Scientist: The target is ribosomal protein L7Ae from Bacillaceae: MTASFLSFLGLAARAGRVKTGDDTVLKEMRKGSLHLVIIASDASPNTQKKFRDKSSYYHVPMLIAKDRDSLGQAIGKHSRVIVGVTDKGFANKLISMLDD

The starting nanobody is: QVQLVESVGGLVQPGDSLRLSCAASGPTFSNYYMAWFRQVPGKEREFVSHILHTGSTKYADSVEGRFTISRDSAKRTVYLQMNTLAPEDTAAYYCAANNLFYDMNTGRFIYDSWGQGTLVTVSS

Predicted starting complex, target first:
Amino acid sequence: MTASFLSFLGLAARAGRVKTGDDTVLKEMRKGSLHLVIIASDASPNTQKKFRDKSSYYHVPMLIAKDRDSLGQAIGKHSRVIVGVTDKGFANKLISMLDD
Amino acid sequence: QVQLVESVGGLVQPGDSLRLSCAASGPTFSNYYMAWFRQVPGKEREFVSHILHTGSTKYADSVEGRFTISRDSAKRTVYLQMNTLAPEDTAAYYCAANNLFYDMNTGRFIYDSWGQGTLVTVSS
Repeated sequence: MTASFLSFLGLAARAGRVKTGDDTVLKEMRKGSLHLVIIASDASPNTQKKFRDKSSYYHVPMLIAKDRDSLGQAIGKHSRVIVGVTDKGFANKLISMLDD
Repeated sequence: QVQLVESVGGLVQPGDSLRLSCAASGPTFSNYYMAWFRQVPGKEREFVSHILHTGSTKYADSVEGRFTISRDSAKRTVYLQMNTLAPEDTAAYYCAANNLFYDMNTGRFIYDSWGQGTLVTVSS
């Protein structure tokens, strides 16, 4: 993860365009409001598989982040296993940063 | 599951152009992230280009400025325009797709669908 990616994710969080938590993120995904899902690499295998399957089914881009502490810190929290971006503009910008 | 079919490649002369296409069938195309790879027999498959659902593109250094990737969602097709071909471009070309799966730890996109490949030969 680059510093600019994590900084922009933090901006999305401060703008209220980030959701966290298993049930909350899945709810947004089912209703078509989720445009990117980010999962910590130290999430359980069951959690990673669940979200890989759901993201594939609902056609939501999925990223594997380094670990839950890095992901949580980026959005101003201690640790987070699952982060969803609910704004298409923020999600597309974050995805474009993967090429930089 | 997405099925990918590349166009017929060909035999061309150095300096020529060739356009490859890859038609997708199956689930929704508009959310698929598409790439081209190539492989010379006996060597590792290498990245050529990708196009994200956002329209963002990336190219291997060896092809940047000569090759252009594009997509047409209405036709469910991705294209690779190859200009100024050289003998070094001789390879089997594969299209690949996924519903974006990117591992930030390795810096790699993971593709779960692949075409059968099409041969492009540039005379030496």

Where do they meet?

Colleague: Structures and binding changes alike are computed, not measured, reflecting how a prediction model rates each variant's interface. Numbering is sequential along each chain, with no antibody scheme.

The binder's CDR3 loop lies along a target strand, with Leu100, Tyr102 and Met104 making backbone hydrogen bonds to the target's Met62 and Ile64. CDR2 meets the target helix carrying Asn92 and Ile95, and Asp99 just beyond it.

Scientist: The first trial puts phenylalanine in place of Met104 and tyrosine in place of Phe109, both in CDR3. What happens?

Colleague: The predicted effect is positive, and both carry forward. Phe104 keeps most of methionine's hydrophobic contacts, including the target's Met1, Phe5 and Leu63. Phe109 only grazes target Asp99, whereas tyrosine, with its added hydroxyl, hydrogen-bonds to it and rests against target Leu98. Either substitution could account for the gain.

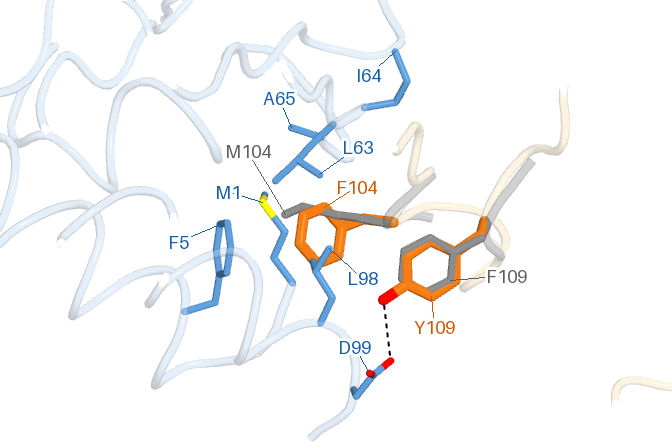
Phenylalanine in place of Met104 and tyrosine in place of Phe109, with old side chains gray, new ones orange, and target residues, including Phe5, Leu98 and Asp99, blue. Dashes in these pictures mark polar contacts in a single prediction; the text follows the consensus of the predictions, so the two can differ.

Scientist: What about glycine in place of Phe101 in CDR3?

Colleague: Its predicted effect is strongly negative, so phenylalanine stays. The ring lies against the target's Arg52, Met62 and Ile64, while glycine hardly reaches Met62. Removing the side chain probably uncovers that patch and may loosen the loop.

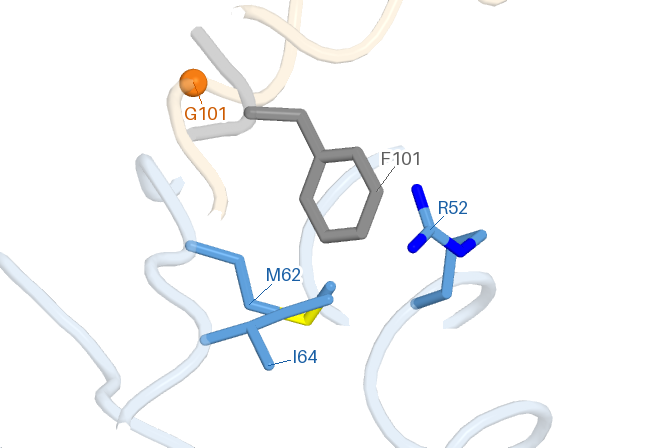
Glycine in place of Phe101, beside target Arg52, Met62 and Ile64.

Scientist: And isoleucine in place of Thr54 in CDR2, with leucine in place of Phe101?

Colleague: The pair has a positive predicted effect and joins the running best. Thr54 touches only Asn92 on the target helix, while the larger, nonpolar isoleucine also reaches Ile95 and Ser96. Leu101 retains phenylalanine's partners. Broader helix coverage is a plausible cause, though neither substitution is isolated.

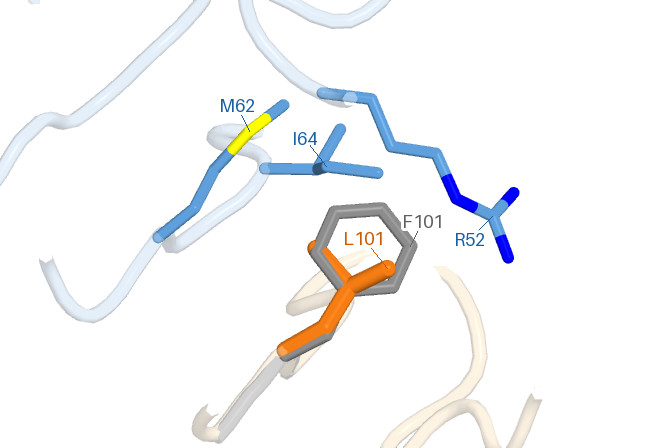
Leucine in place of Phe101, with target Arg52, Met62 and Ile64.

Scientist: In CDR1, how does threonine in place of Tyr33 fare?

Colleague: It is kept, as the predicted effect is positive. Neither residue has a steady contact with the target. Nearby, the hydrogen bond to target His59's backbone passes from the binder's Tyr32 to its Asn31, so the smaller side chain may act indirectly, letting the loop settle differently.

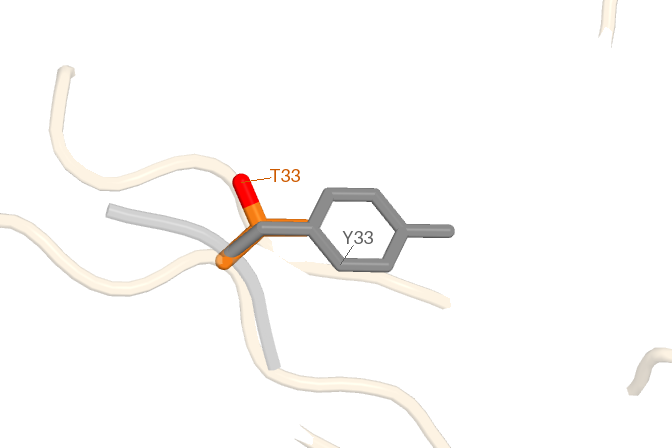
Threonine in place of Tyr33, with no target residue close enough to draw.

Scientist: Suppose CDR2 takes lysine in place of His50 and glutamine in place of His53.

Colleague: The predicted effect is strongly negative, and both are dropped. In the running best, His50 hydrogen-bonds to target Asp99 and His53 leans on target Ile95. The variant cannot be placed reliably, so its contacts are unknown. The compact rings may fit where flexible chains cannot, but that is speculation.

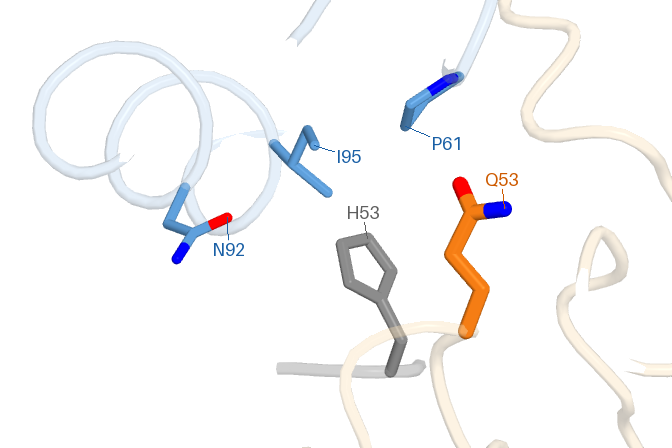
Glutamine in place of His53, near target Pro61, Asn92 and Ile95.

Scientist: What about threonine in place of Ile54 and methionine in place of Phe104?

Colleague: Restoring those starting residues has a negative predicted effect, so the running best stands. Thr54 loses the target's Ile95 and Ser96 and only skims Asn92, while Met104 gives up target Leu98. This suggests that bulkier hydrophobic side chains suit the helix, without showing which position matters more.

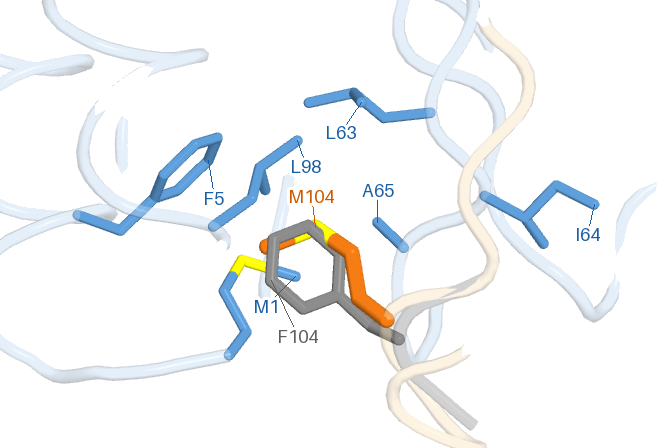
Methionine in place of Phe104, among target Met1, Phe5, Leu63 and Leu98.

Scientist: Within CDR3, valine in place of Leu101 and glutamate in place of Asp103?

Colleague: The predicted effect is neutral, and neither is adopted. The shorter valine keeps the target's Arg52 but loses Met62 and Ile64. Glutamate, like aspartate, is acidic and rests on target Ile64. Leucine's full reach seems dispensable here.

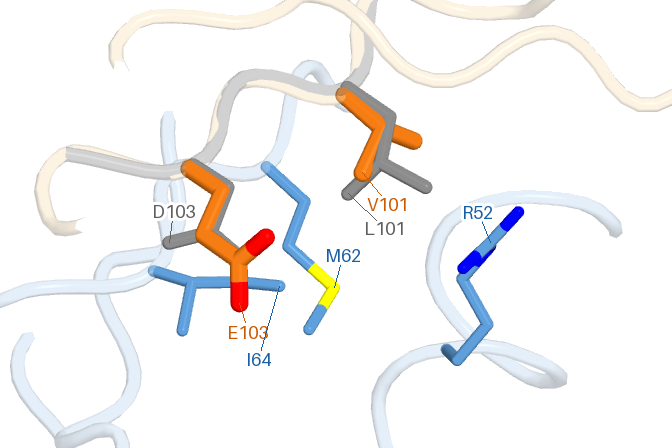
Valine in place of Leu101 and glutamate in place of Asp103, by target Arg52, Met62 and Ile64.

Scientist: How about lysine in place of Leu101, with glutamate in place of Asp112, also in CDR3?

Colleague: That leaves the running best alone, with a neutral predicted effect. Lysine keeps target Met62 and trades leucine's other contacts for a hydrogen bond to target Ser56. Asp112's salt bridge with target Arg52 fades to a faint touch with glutamate. Gains and losses may offset each other.

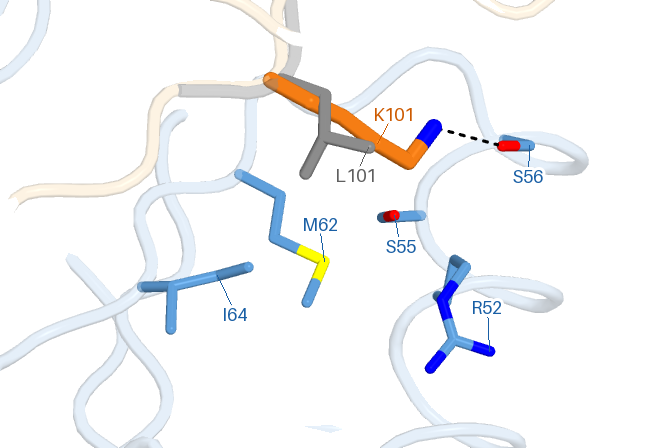
Lysine in place of Leu101, near target Arg52, Ser56 and Met62.

Scientist: And tryptophan in place of Leu101, with methionine in place of Tyr102?

Colleague: Together their predicted effect is strongly negative, so neither stays. Of leucine's target partners, tryptophan retains only Arg52. Met102 preserves the backbone bonds but loses target Leu63. Valine at 101 sheds the same contacts without evident cost, so tryptophan's bulk or the missing tyrosine ring is the likelier cause.

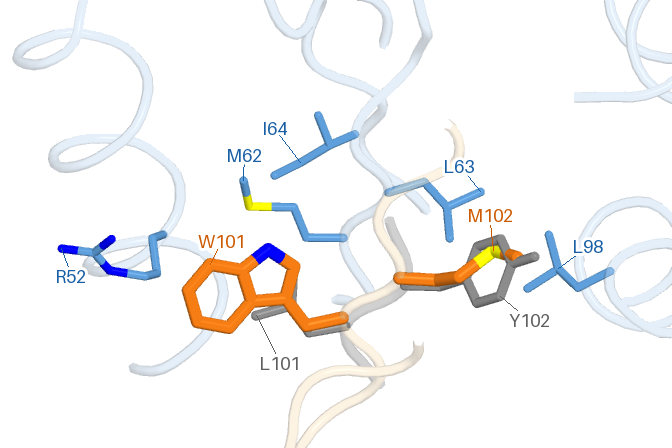
Tryptophan in place of Leu101 and methionine in place of Tyr102, with target Arg52, Leu63 and Leu98.

Scientist: What does aspartate in place of Ile110 do in CDR3?

Colleague: Its predicted effect is neutral, and it is set aside. Isoleucine only brushes target Arg52, whereas aspartate forms a salt bridge with it. However, binder Asp112 loses its own bridge to that arginine, so one charge pair apparently just replaces another.

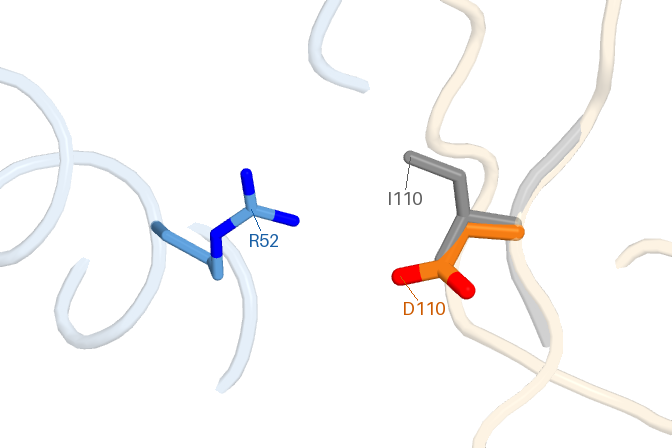
Aspartate in place of Ile110, beside target Arg52.

Scientist: Isoleucine in place of Leu52 in CDR2, with glutamate in place of Asp103?

Colleague: Again the predicted effect is neutral, and nothing carries forward. Both isomers at binder position 52 scarcely reach target Ile95, and Glu103 still meets target Ile64. These conservative substitutions seem tolerated.

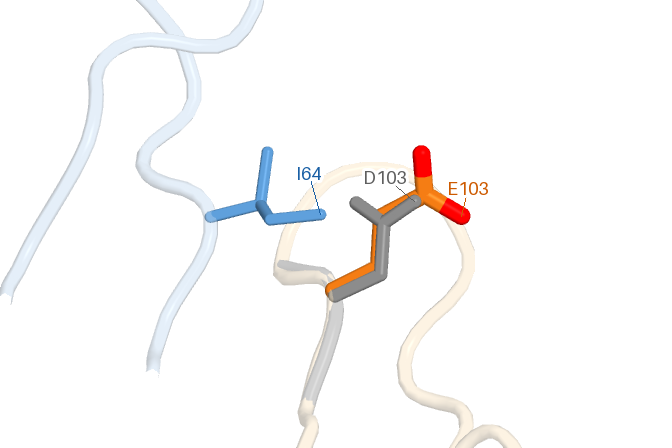
Glutamate in place of Asp103, against target Ile64.

Scientist: And valine in place of Ile110?

Colleague: The predicted effect is negligible, so isoleucine remains. Both nonpolar side chains merely graze target Arg52, consistent with a position at the edge of the interface.

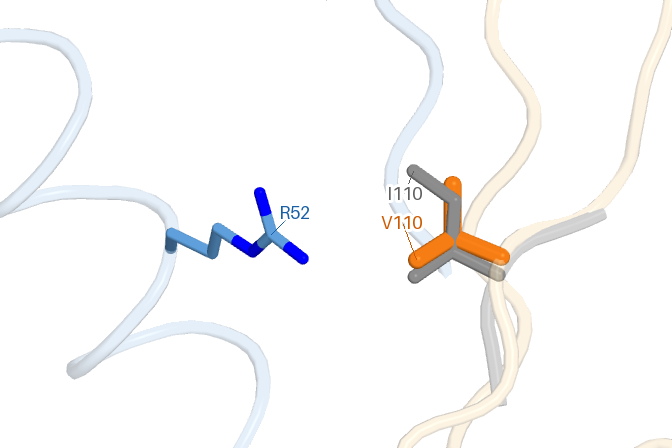
Valine in place of Ile110, near target Arg52.

Scientist: What follows from isoleucine in place of Asp103?

Colleague: A strongly negative predicted effect, so aspartate stays. Isoleucine still touches target Ile64, but the binder's neighbouring Phe104 loses the target's Leu63 and Ile64. That Ile64 contact also disappears in neutral trials, making Leu63 more telling. Since glutamate is tolerated, an acidic or polar residue at 103 may help position the loop.

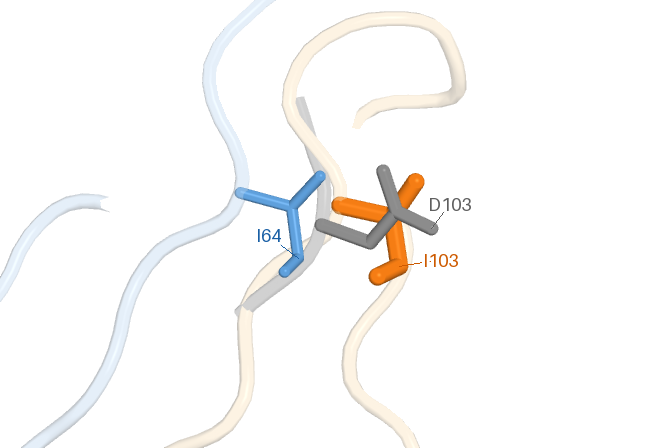
Isoleucine in place of Asp103, against target Ile64.

Scientist: Consider isoleucine in place of Leu100 and asparagine in place of Tyr109.

Colleague: The predicted effect is negative by a wide margin, and both are discarded. Leu100 sits on target Pro61 and bonds to target Met62's backbone; isoleucine does neither, meeting target Arg52 instead. The shorter Asn109 loses tyrosine's hold on the target's Leu98 and Asp99. CDR3 appears to shift, though either substitution could be responsible.

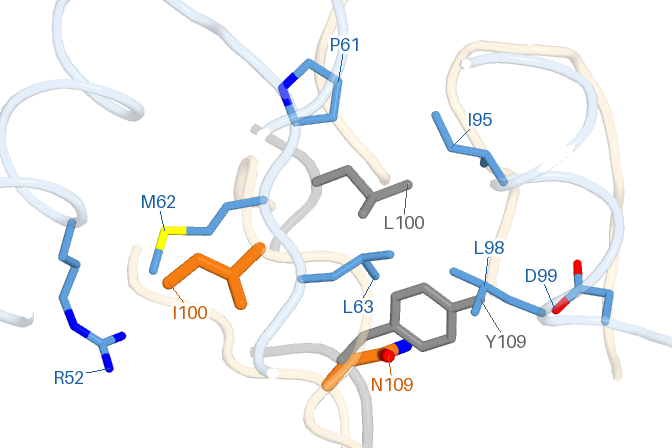
Isoleucine in place of Leu100 and asparagine in place of Tyr109, with target Arg52, Pro61, Met62, Leu98 and Asp99.

Scientist: What about aspartate in place of Thr28 in CDR1 and glycine in place of Asn98 in CDR3?

Colleague: Their predicted effect is positive, making this the running best. Threonine hardly touches target His59, while aspartate, a good hydrogen-bond acceptor, bonds to it and lies against it. Binder position 98 has no steady target contact either way, but adjacent Asn99 gains contacts with the target's Ser55 and Ser56. Glycine's flexibility may allow that, although the credit cannot be divided.

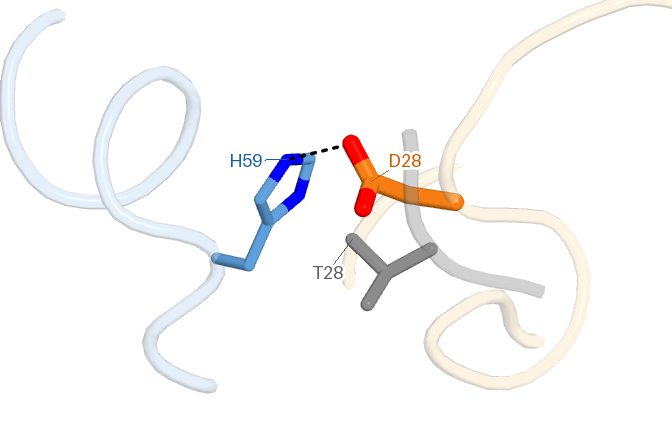
Aspartate in place of Thr28, beside target His59.

Scientist: And isoleucine in place of both Lys58 in CDR2 and Asp112?

Colleague: The predicted effect is strongly negative, so neither is retained. Their own contacts explain little: position 58 still meets target Asp99, and 112, by now only skimming target Ser56, still does so. Binder Asn99, however, loses the target's Ser55 and His59. Removing the charges may disturb the loops or forfeit lysine's attraction to target Asp99.

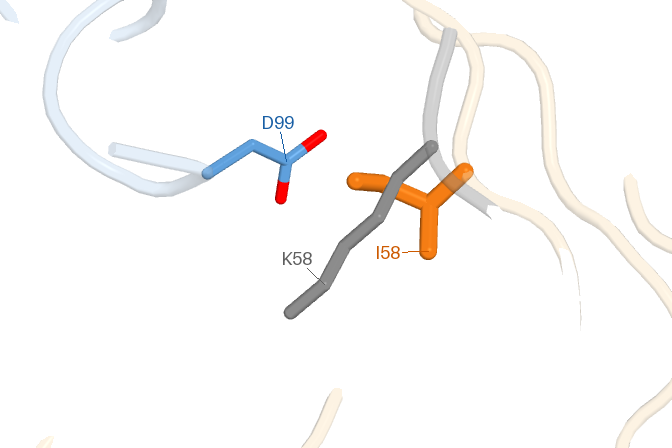
Isoleucine in place of Lys58, beside target Asp99.

Scientist: Which design comes out best overall?

Colleague: The one carrying Asp28, Thr33, Ile54, Gly98, Leu101, Phe104 and Tyr109. Against the start, their combined predicted effect is strongly positive, and the interface is modelled with confidence.

Its sequence is: QVQLVESVGGLVQPGDSLRLSCAASGPDFSNYTMAWFRQVPGKEREFVSHILHIGSTKYADSVEGRFTISRDSAKRTVYLQMNTLAPEDTAAYYCAAGNLLYDFNTGRYIYDSWGQGTLVTVSS

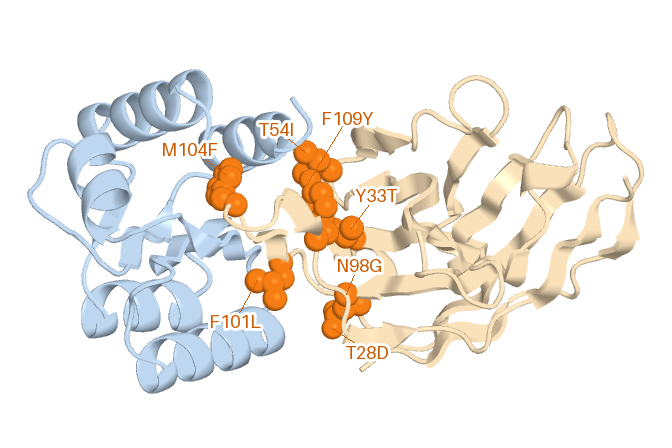
The whole final complex, with the target pale blue, the binder pale orange, and side chains that differ from the start as orange spheres.

Scientist: So what does this target want from a binder?

Colleague: The predictions favor a CDR3 that pairs its backbone with the target strand at Met62 and Ile64, while the binder's Leu100, Tyr102 and Phe104 cover the hydrophobic surface alongside. Binder position 101 suits leucine but seems to accept several side chains, and 103 suits an acidic one.

Around that core, they favor nonpolar Ile54 against the target helix, His50 and Tyr109 hydrogen-bonding to target Asp99, Asp28 at target His59, and small residues at binder positions 33 and 98. Position 110 offers little with the residues tried.

In the binder, they disfavor glycine at 101 and isoleucine at 103. They also caution against the substitutions tried at 50 with 53, 100 with 109, and 58 with 112, and against tryptophan at 101 with methionine at 102. Those warnings, like most of the gains, rest on paired substitutions, so each residue's share remains uncertain.